Target, a DUF7736 domain-containing protein: MSEEMTQMPFETHGVLSATTGILMGDILALYHVVSYLLDRPAYTHELVHYGKGVRAALLTCHPELPSEATSENWKQVRDREIQKWGDTMELDPALKGVLADDKDPVSTLREMGFGGAVITVDLKLS

Starting minibinder: MKFLKKKKKILEAQEEVLKGLSKEQKKKFLKQFKILFEKAKEPIEKKLKKNPNAQFVGIRPSN

In silico complex, binder last:
Amino acid sequence: MSEEMTQMPFETHGVLSATTGILMGDILALYHVVSYLLDRPAYTHELVHYGKGVRAALLTCHPELPSEATSENWKQVRDREIQKWGDTMELDPALKGVLADDKDPVSTLREMGFGGAVITVDLKLS
Amino acid sequence: MKFLKKKKKILEAQEEVLKGLSKEQKKKFLKQFKILFEKAKEPIEKKLKKNPNAQFVGIRPSN
């Protein structure tokens, strides 16, 4: 409910993890970005499965963000972008749900003919 | 046993997708994935006891 009433800022390093493919901090920030584009909480495997699509959508709306980083320079890229944008940044509202589909993992199981009970564990990690 | 088998299968799939990353980055991803699974272990086991035929879909962390 409250998420629909307010726009929460994203941790800049999480956005950079999504645009570069290099994890630049706590993975929960990456979950936040991916979940925004899916308009639902992401499963762990979806961070990687949708990686190219998330990157493409982010760079389309935010072409000023870096698209690459390396094992040798990722800290410098992160620190540079944090200096530029701050520790948190907003994402274009058009990105919310831009990758939403009816094929989340549960929907995929239903389409494949599985009608039984499922287990999803939602972990609140504040 | 189904939880451990599913955990191993999920971790193997994650390792395959992580294959292009540096050793440092792969270690960071795998360390954080392991923490999430350990936190989810008890809830998964409880739900499986109540519904032994349920299909494990996954873990969704949030703040």
């Amino acid at each position: 409910m409250s998420e629909e009433m307010t726009q929460m800022p994203f941790e800049t390093h999480g956005v950079l993890s999504a645009t570069t493919g290099i994890l630049m901090g706590d993975i929960l920030a990456l979950y936040h970005v991916v979940s925004y584009l899916l308009d639902r909480p992401a499963y762990t495997h979806e961070l990687v499965h949708y990686g190219k699509g998330v990157r493409a959508a982010l760079l389309t709306c935010h072409p000023e963000l870096p698209s690459e980083a390396t094992s040798e320079n990722w800290k410098q890229v992160r620190d540079r972008e944090i200096q530029k944008w701050g520790d948190t940044m907003e994402l274009d509202p058009a990105l919310k749900g831009v990758l939403a589909d009816d094929k989340d993992p549960v929907s995929t199981l239903r389409e494949m003919g599985f009608g039984g009970a499922v287990i999803t564990v939602d972990l609140k990690l504040s | 046993m189904k939880f451990l088998k599913k955990k191993k299968k999920i971790l193997e799939a994650q390792e395959e997708v992580l294959k292009g990353l540096s050793k440092e980055q792969k270690k960071k991803f795998l360390k954080q994935f392991k923490i999430l699974f350990e936190k989810a272990k008890e809830p998964i086991e409880k739900k499986l006891k109540k519904n032994p035929n349920a299909q494990f879909v996954g873990i969704r962390p949030s703040n």

Every structure and every verdict on binding here comes from prediction, not measurement.

## Variant 1: positions 32 and 55

With Q to N at position 32, in the binder's second helix, and Q to I at position 55, in a loop, the design ranked worse. Neither it nor the starting design could be placed reliably on the target, so contacts offered no explanation. The start remained the running best.

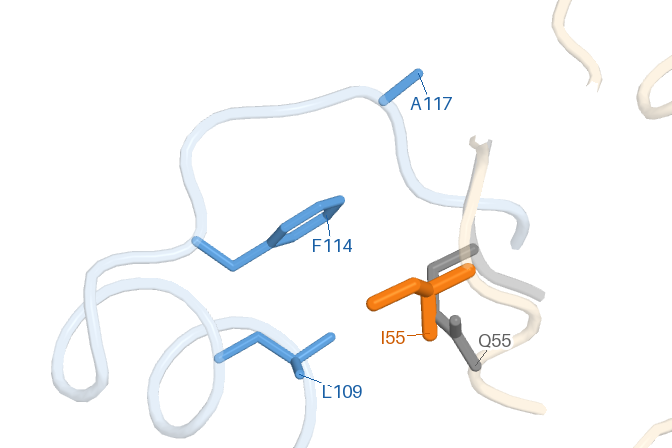
Q to I at position 55 with target L109, F114 and A117, showing the old side chain in gray, the new in orange and target residues in blue. Throughout, dashed lines are the polar contacts of just the one model drawn; the description keeps to bonds found in a majority of the models.

## Variant 2: positions 13 and 29

A to G at position 13 and F to R at position 29 were strongly favored by the calculation, giving a new running best. The binder now had a defined pose, with its R29 against target I27, while its G13, in the first helix, had no steady partner. Neither substitution could be credited alone.

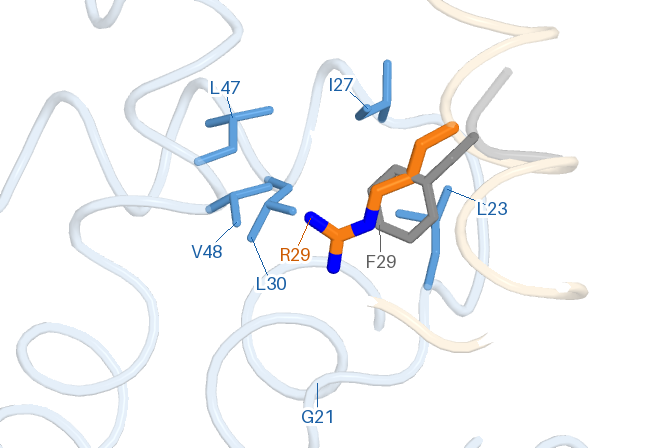
F to R at position 29 with target L23, I27 and L47.

## Variant 3: positions 28 and 29

Combining K to R at position 28 with R to L at position 29 made predicted binding much stronger, and both were kept. Arginine preserved lysine's hydrogen bond to the backbone of target L23 and added packing against target L23 and W74. Leucine still met target I27, plausibly a better match for an uncharged side chain. The binder's first helix also gained contact with target M112 and F114, although some contacts elsewhere lapsed.

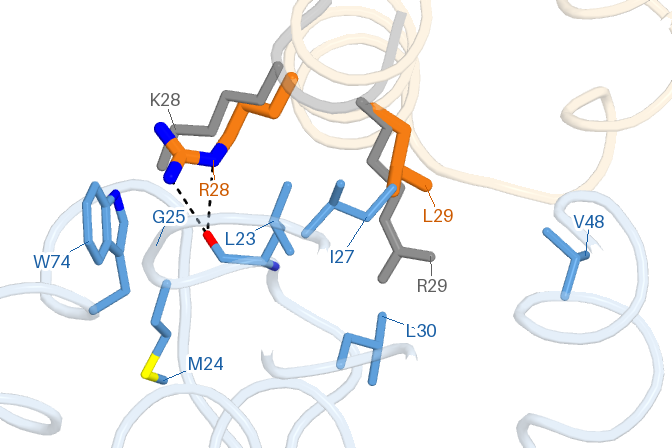
K to R at position 28 and R to L at position 29 with target L23, I27 and W74.

## Variant 4: position 33

F to N at position 33, in the second helix, underperformed by a wide margin in silico and was discarded. Phenylalanine had rested on target T44, whereas asparagine only grazed target Y31. The pose shifted, and the first helix lost target M112 and F114. A small polar amide apparently could not replace a hydrophobic anchor.

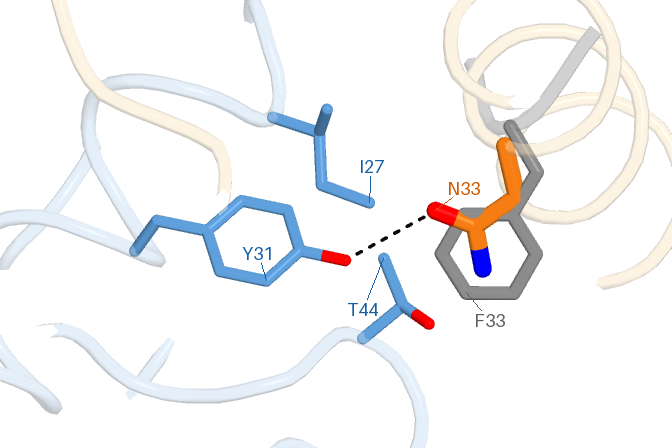
F to N at position 33 with target I27, Y31 and T44.

## Variant 5: position 58

G to T at position 58, in the binder's strand, ranked better and entered the running best. Glycine had offered only backbone hydrogen bonds to target I119 and V121. Threonine kept these, packed against target Y43, H45 and T120, and hydrogen-bonded to H45 and the backbones of T44 and H45. Its methyl and hydroxyl groups probably suited this partly polar site, outweighing the second helix's lost contacts with target I27 and L28.

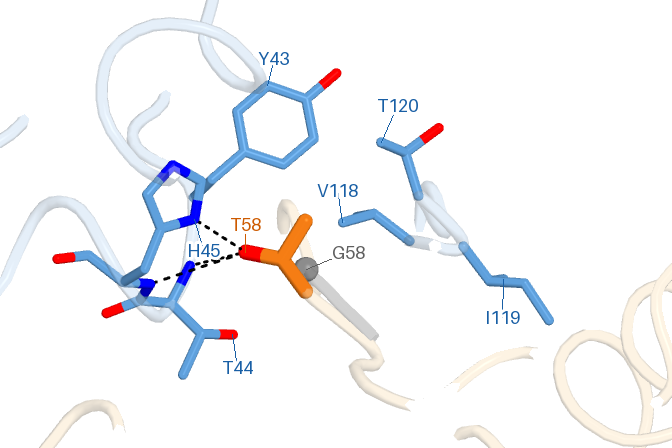
G to T at position 58 with target Y43, T44, H45 and T120.

## Variant 6: position 62

S to H at position 62 left predicted binding about the same and was not adopted. Both residues paired through the backbone with target L123 and L125. The ring added contact with target P41 and K124, which seemed to count for little at the strand's end.

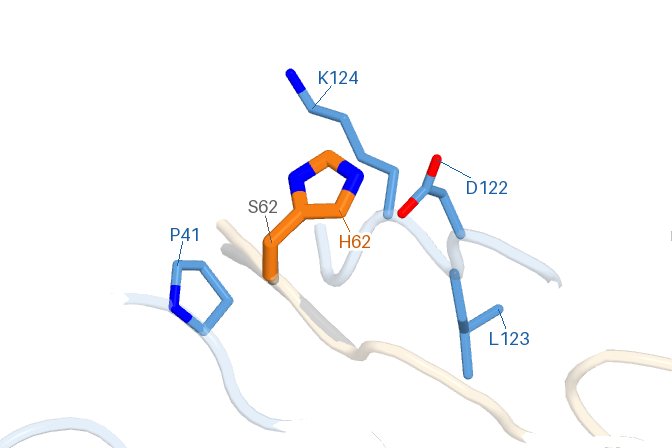
S to H at position 62 with target P41 and K124.

## Variant 7: position 28

The calculation strongly disfavored R to I at position 28, so arginine stayed. Isoleucine still touched target L23 but lost the hydrogen bond to it and the packing on target W74. Binder E24 and Q25 also let go of target I22. The branched side chain was probably too short to span this site.

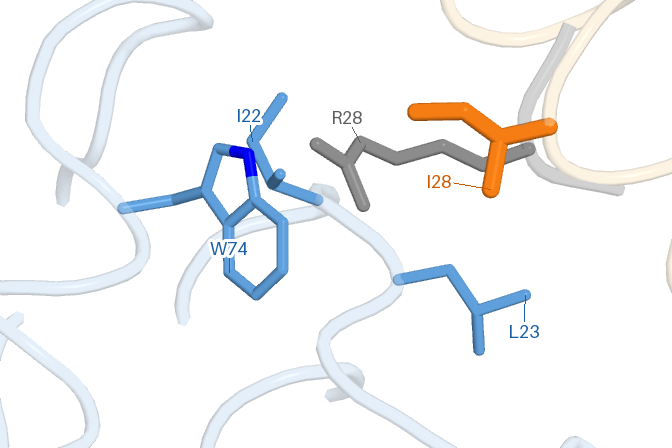
R to I at position 28 with target I22, L23 and W74.

## Variant 8: positions 14 and 57

Q to L at position 14 with V to A at position 57 outperformed the running best in silico and replaced it. Leucine brushed target T44, where glutamine had made no lasting contact. In the strand, alanine settled against target I119, which valine had only skimmed, and binder F33 gained target Y31 and L47. A smaller strand residue may have allowed closer seating, but the substitutions were not tested separately.

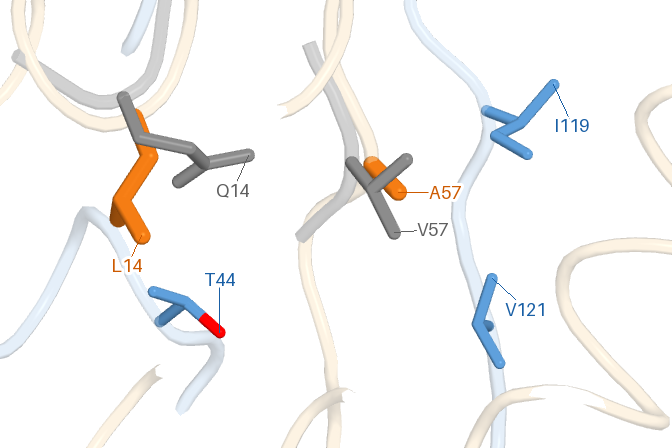
Q to L at position 14 and V to A at position 57 with target T44, I119 and V121.

## Variant 9: positions 36 and 54

Predicted binding was much weaker with L to F at position 36 and A to N at position 54, and both were dropped. Phenylalanine kept target Y31 but traded target I27 for L28 and L123, while binder F33 lost target L47. Asparagine added hydrogen bonds to the backbones of target V118 and I119. The larger ring may have disturbed helix packing, though the contacts did not settle the cause.

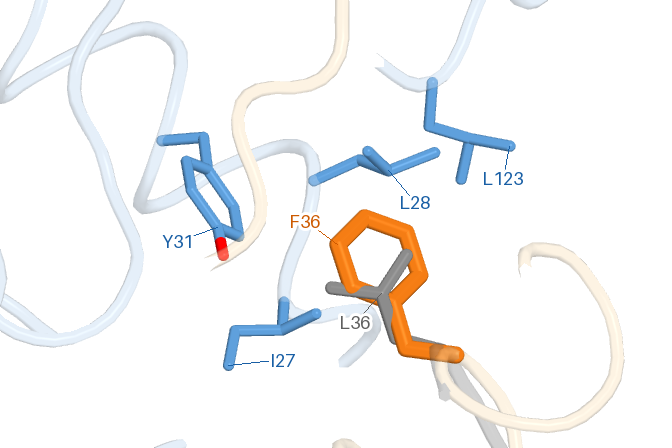
L to F at position 36 with target I27, L28, Y31 and L123.

## Variant 10: position 39

K to L at position 39 ranked level with the running best, which stood. Either side chain reached only the edge of target L123, so extra hydrophobicity presumably had little to act on.

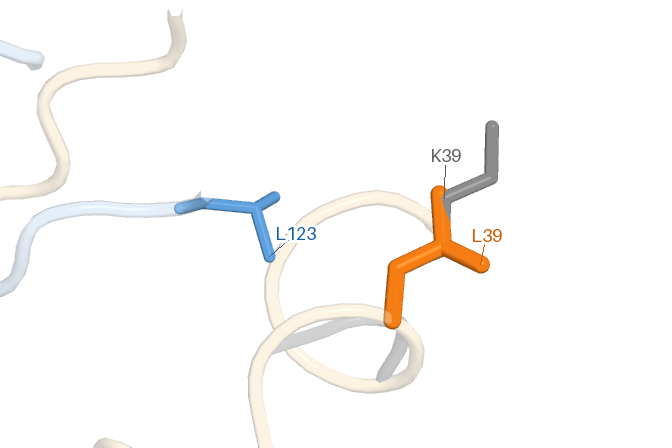
K to L at position 39 with target L123.

## Variant 11: position 57

A to Y at position 57 ranked far worse and was rejected. Tyrosine lay against target I119 as alanine had, but binder L48 lost I119 and binder F33 lost target Y31. This suggested that bulk on the strand interfered with the seating of the second helix.

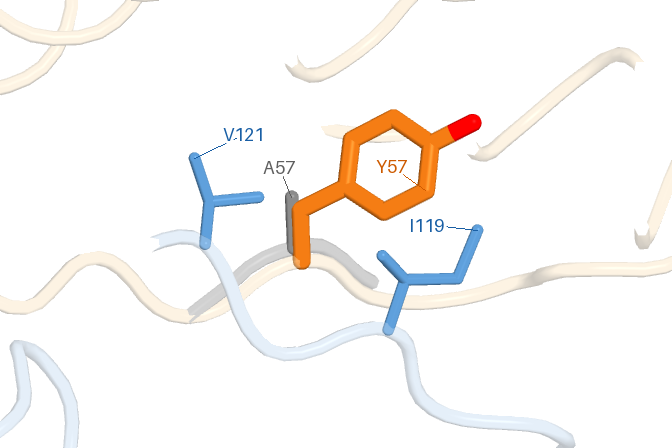
A to Y at position 57 with target I119 and V121.

## Variant 12: positions 43 and 54

The calculation was indifferent to P to S at position 43 with A to M at position 54, and neither was retained. Methionine extended the loop's contact from target I119 to A117 and V118, while serine met target V121 more loosely than proline had. Binder F33 also lost packing, so gains and losses may have cancelled.

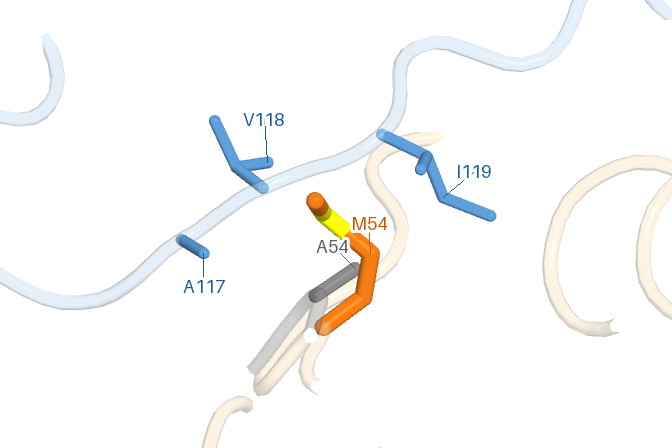
A to M at position 54 with target A117, V118 and I119.

## Variant 13: position 28

R to M at position 28 performed comparably in silico, leaving the running best unchanged. Methionine lacked arginine's hydrogen bond but lay along target I22, L23 and W74. Reach therefore seemed to matter more here than charge or hydrogen bonding.

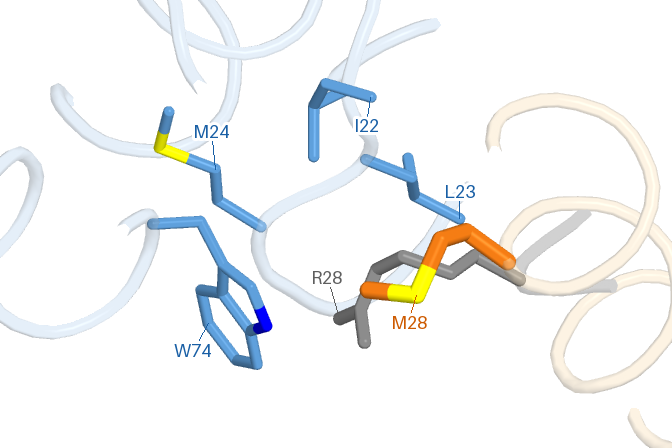
R to M at position 28 with target I22, L23 and W74.

## Variant 14: positions 28 and 54

Together, R to I at position 28 and A to L at position 54 weakened predicted binding and were set aside. Isoleucine again lost target W74 and the hydrogen bond to target L23. Leucine spread across target A117, V118 and I119, but binder L48 and N51 lost I119. Its earlier result alone made isoleucine the likelier cause.

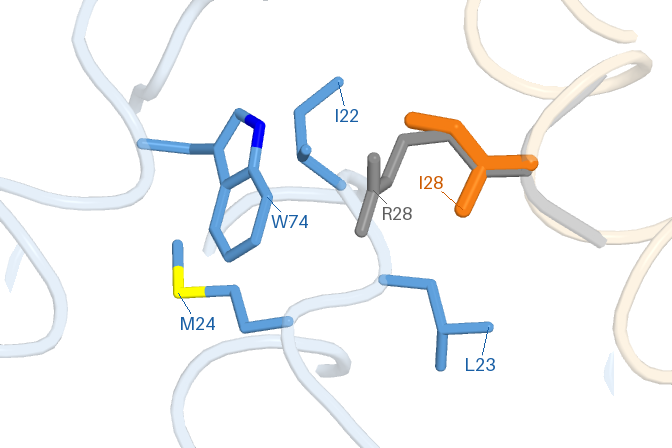
R to I at position 28 with target L23, M24 and W74.

## Variant 15: positions 33 and 60

F to L at position 33 with R to G at position 60 ranked about equally and was not carried forward. Leucine held target I27 and T44 but not Y31 or L47. Glycine gave up a salt bridge to target D122 and contacts with target P41 and Y43, yet still paired with the backbones of V121 and L123. Hydrophobic packing and strand pairing apparently sufficed, perhaps helped by new contacts from binder V17.

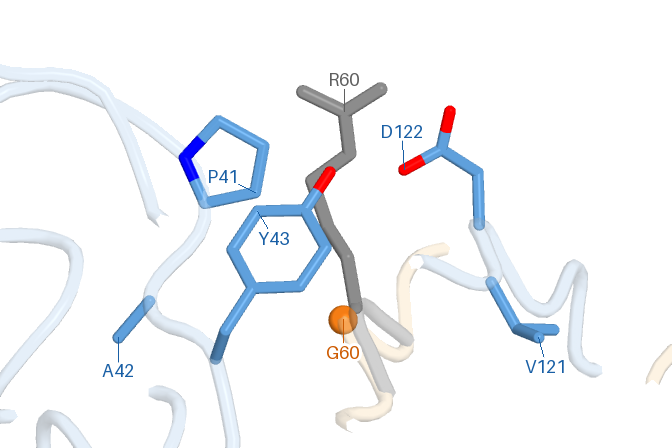
R to G at position 60 with target P41, Y43 and D122.

## Variant 16: positions 28 and 47

Predicted binding was essentially unchanged by R to K at position 28 and K to A at position 47, and neither was kept. Lysine reproduced arginine's contacts with target L23 and W74. Alanine still met target I119, and the lost hydrogen bond to the backbone of target T120 carried no evident cost.

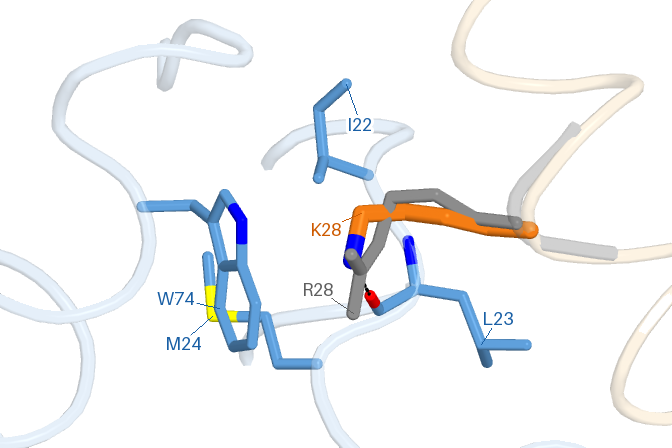
R to K at position 28 with target I22, L23 and W74.

## The resulting design

Variant 8 was the best overall, with a confidently predicted interface, and ranked far better than the start. It carried G13, L14, R28, L29, A57 and T58.

Final sequence: MKFLKKKKKILEGLEEVLKGLSKEQKKRLLKQFKILFEKAKEPIEKKLKKNPNAQFATIRPSN

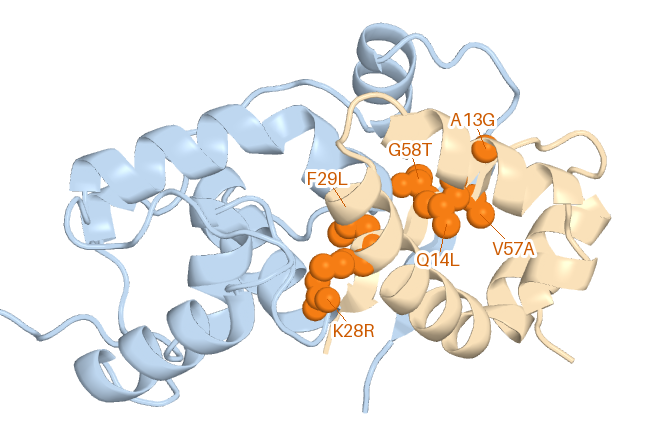
The final complex, with the target in pale blue, the binder in pale orange and side chains that differ from the start as orange spheres.

## What the target wants

The predictions favored a binder whose residues 55 to 62 paired, backbone to backbone, along target A117 to L125. In that strand they preferred threonine at position 58, engaging target Y43, T44 and H45, and a small residue at position 57, beside target I119. The side chains at binder positions 60 and 62 seemed less important.

On the second helix, they favored a long, flexible side chain at position 28 (arginine, methionine or lysine) to reach target L23 and W74, and a hydrophobic one at position 33 (phenylalanine or leucine) against target I27 and T44. Leucine at binder positions 29 and 36 was supported only by paired substitutions.

The clearest choices to avoid in the binder were isoleucine at 28, asparagine at 33 and tyrosine at 57, along with phenylalanine at 36 combined with asparagine at 54.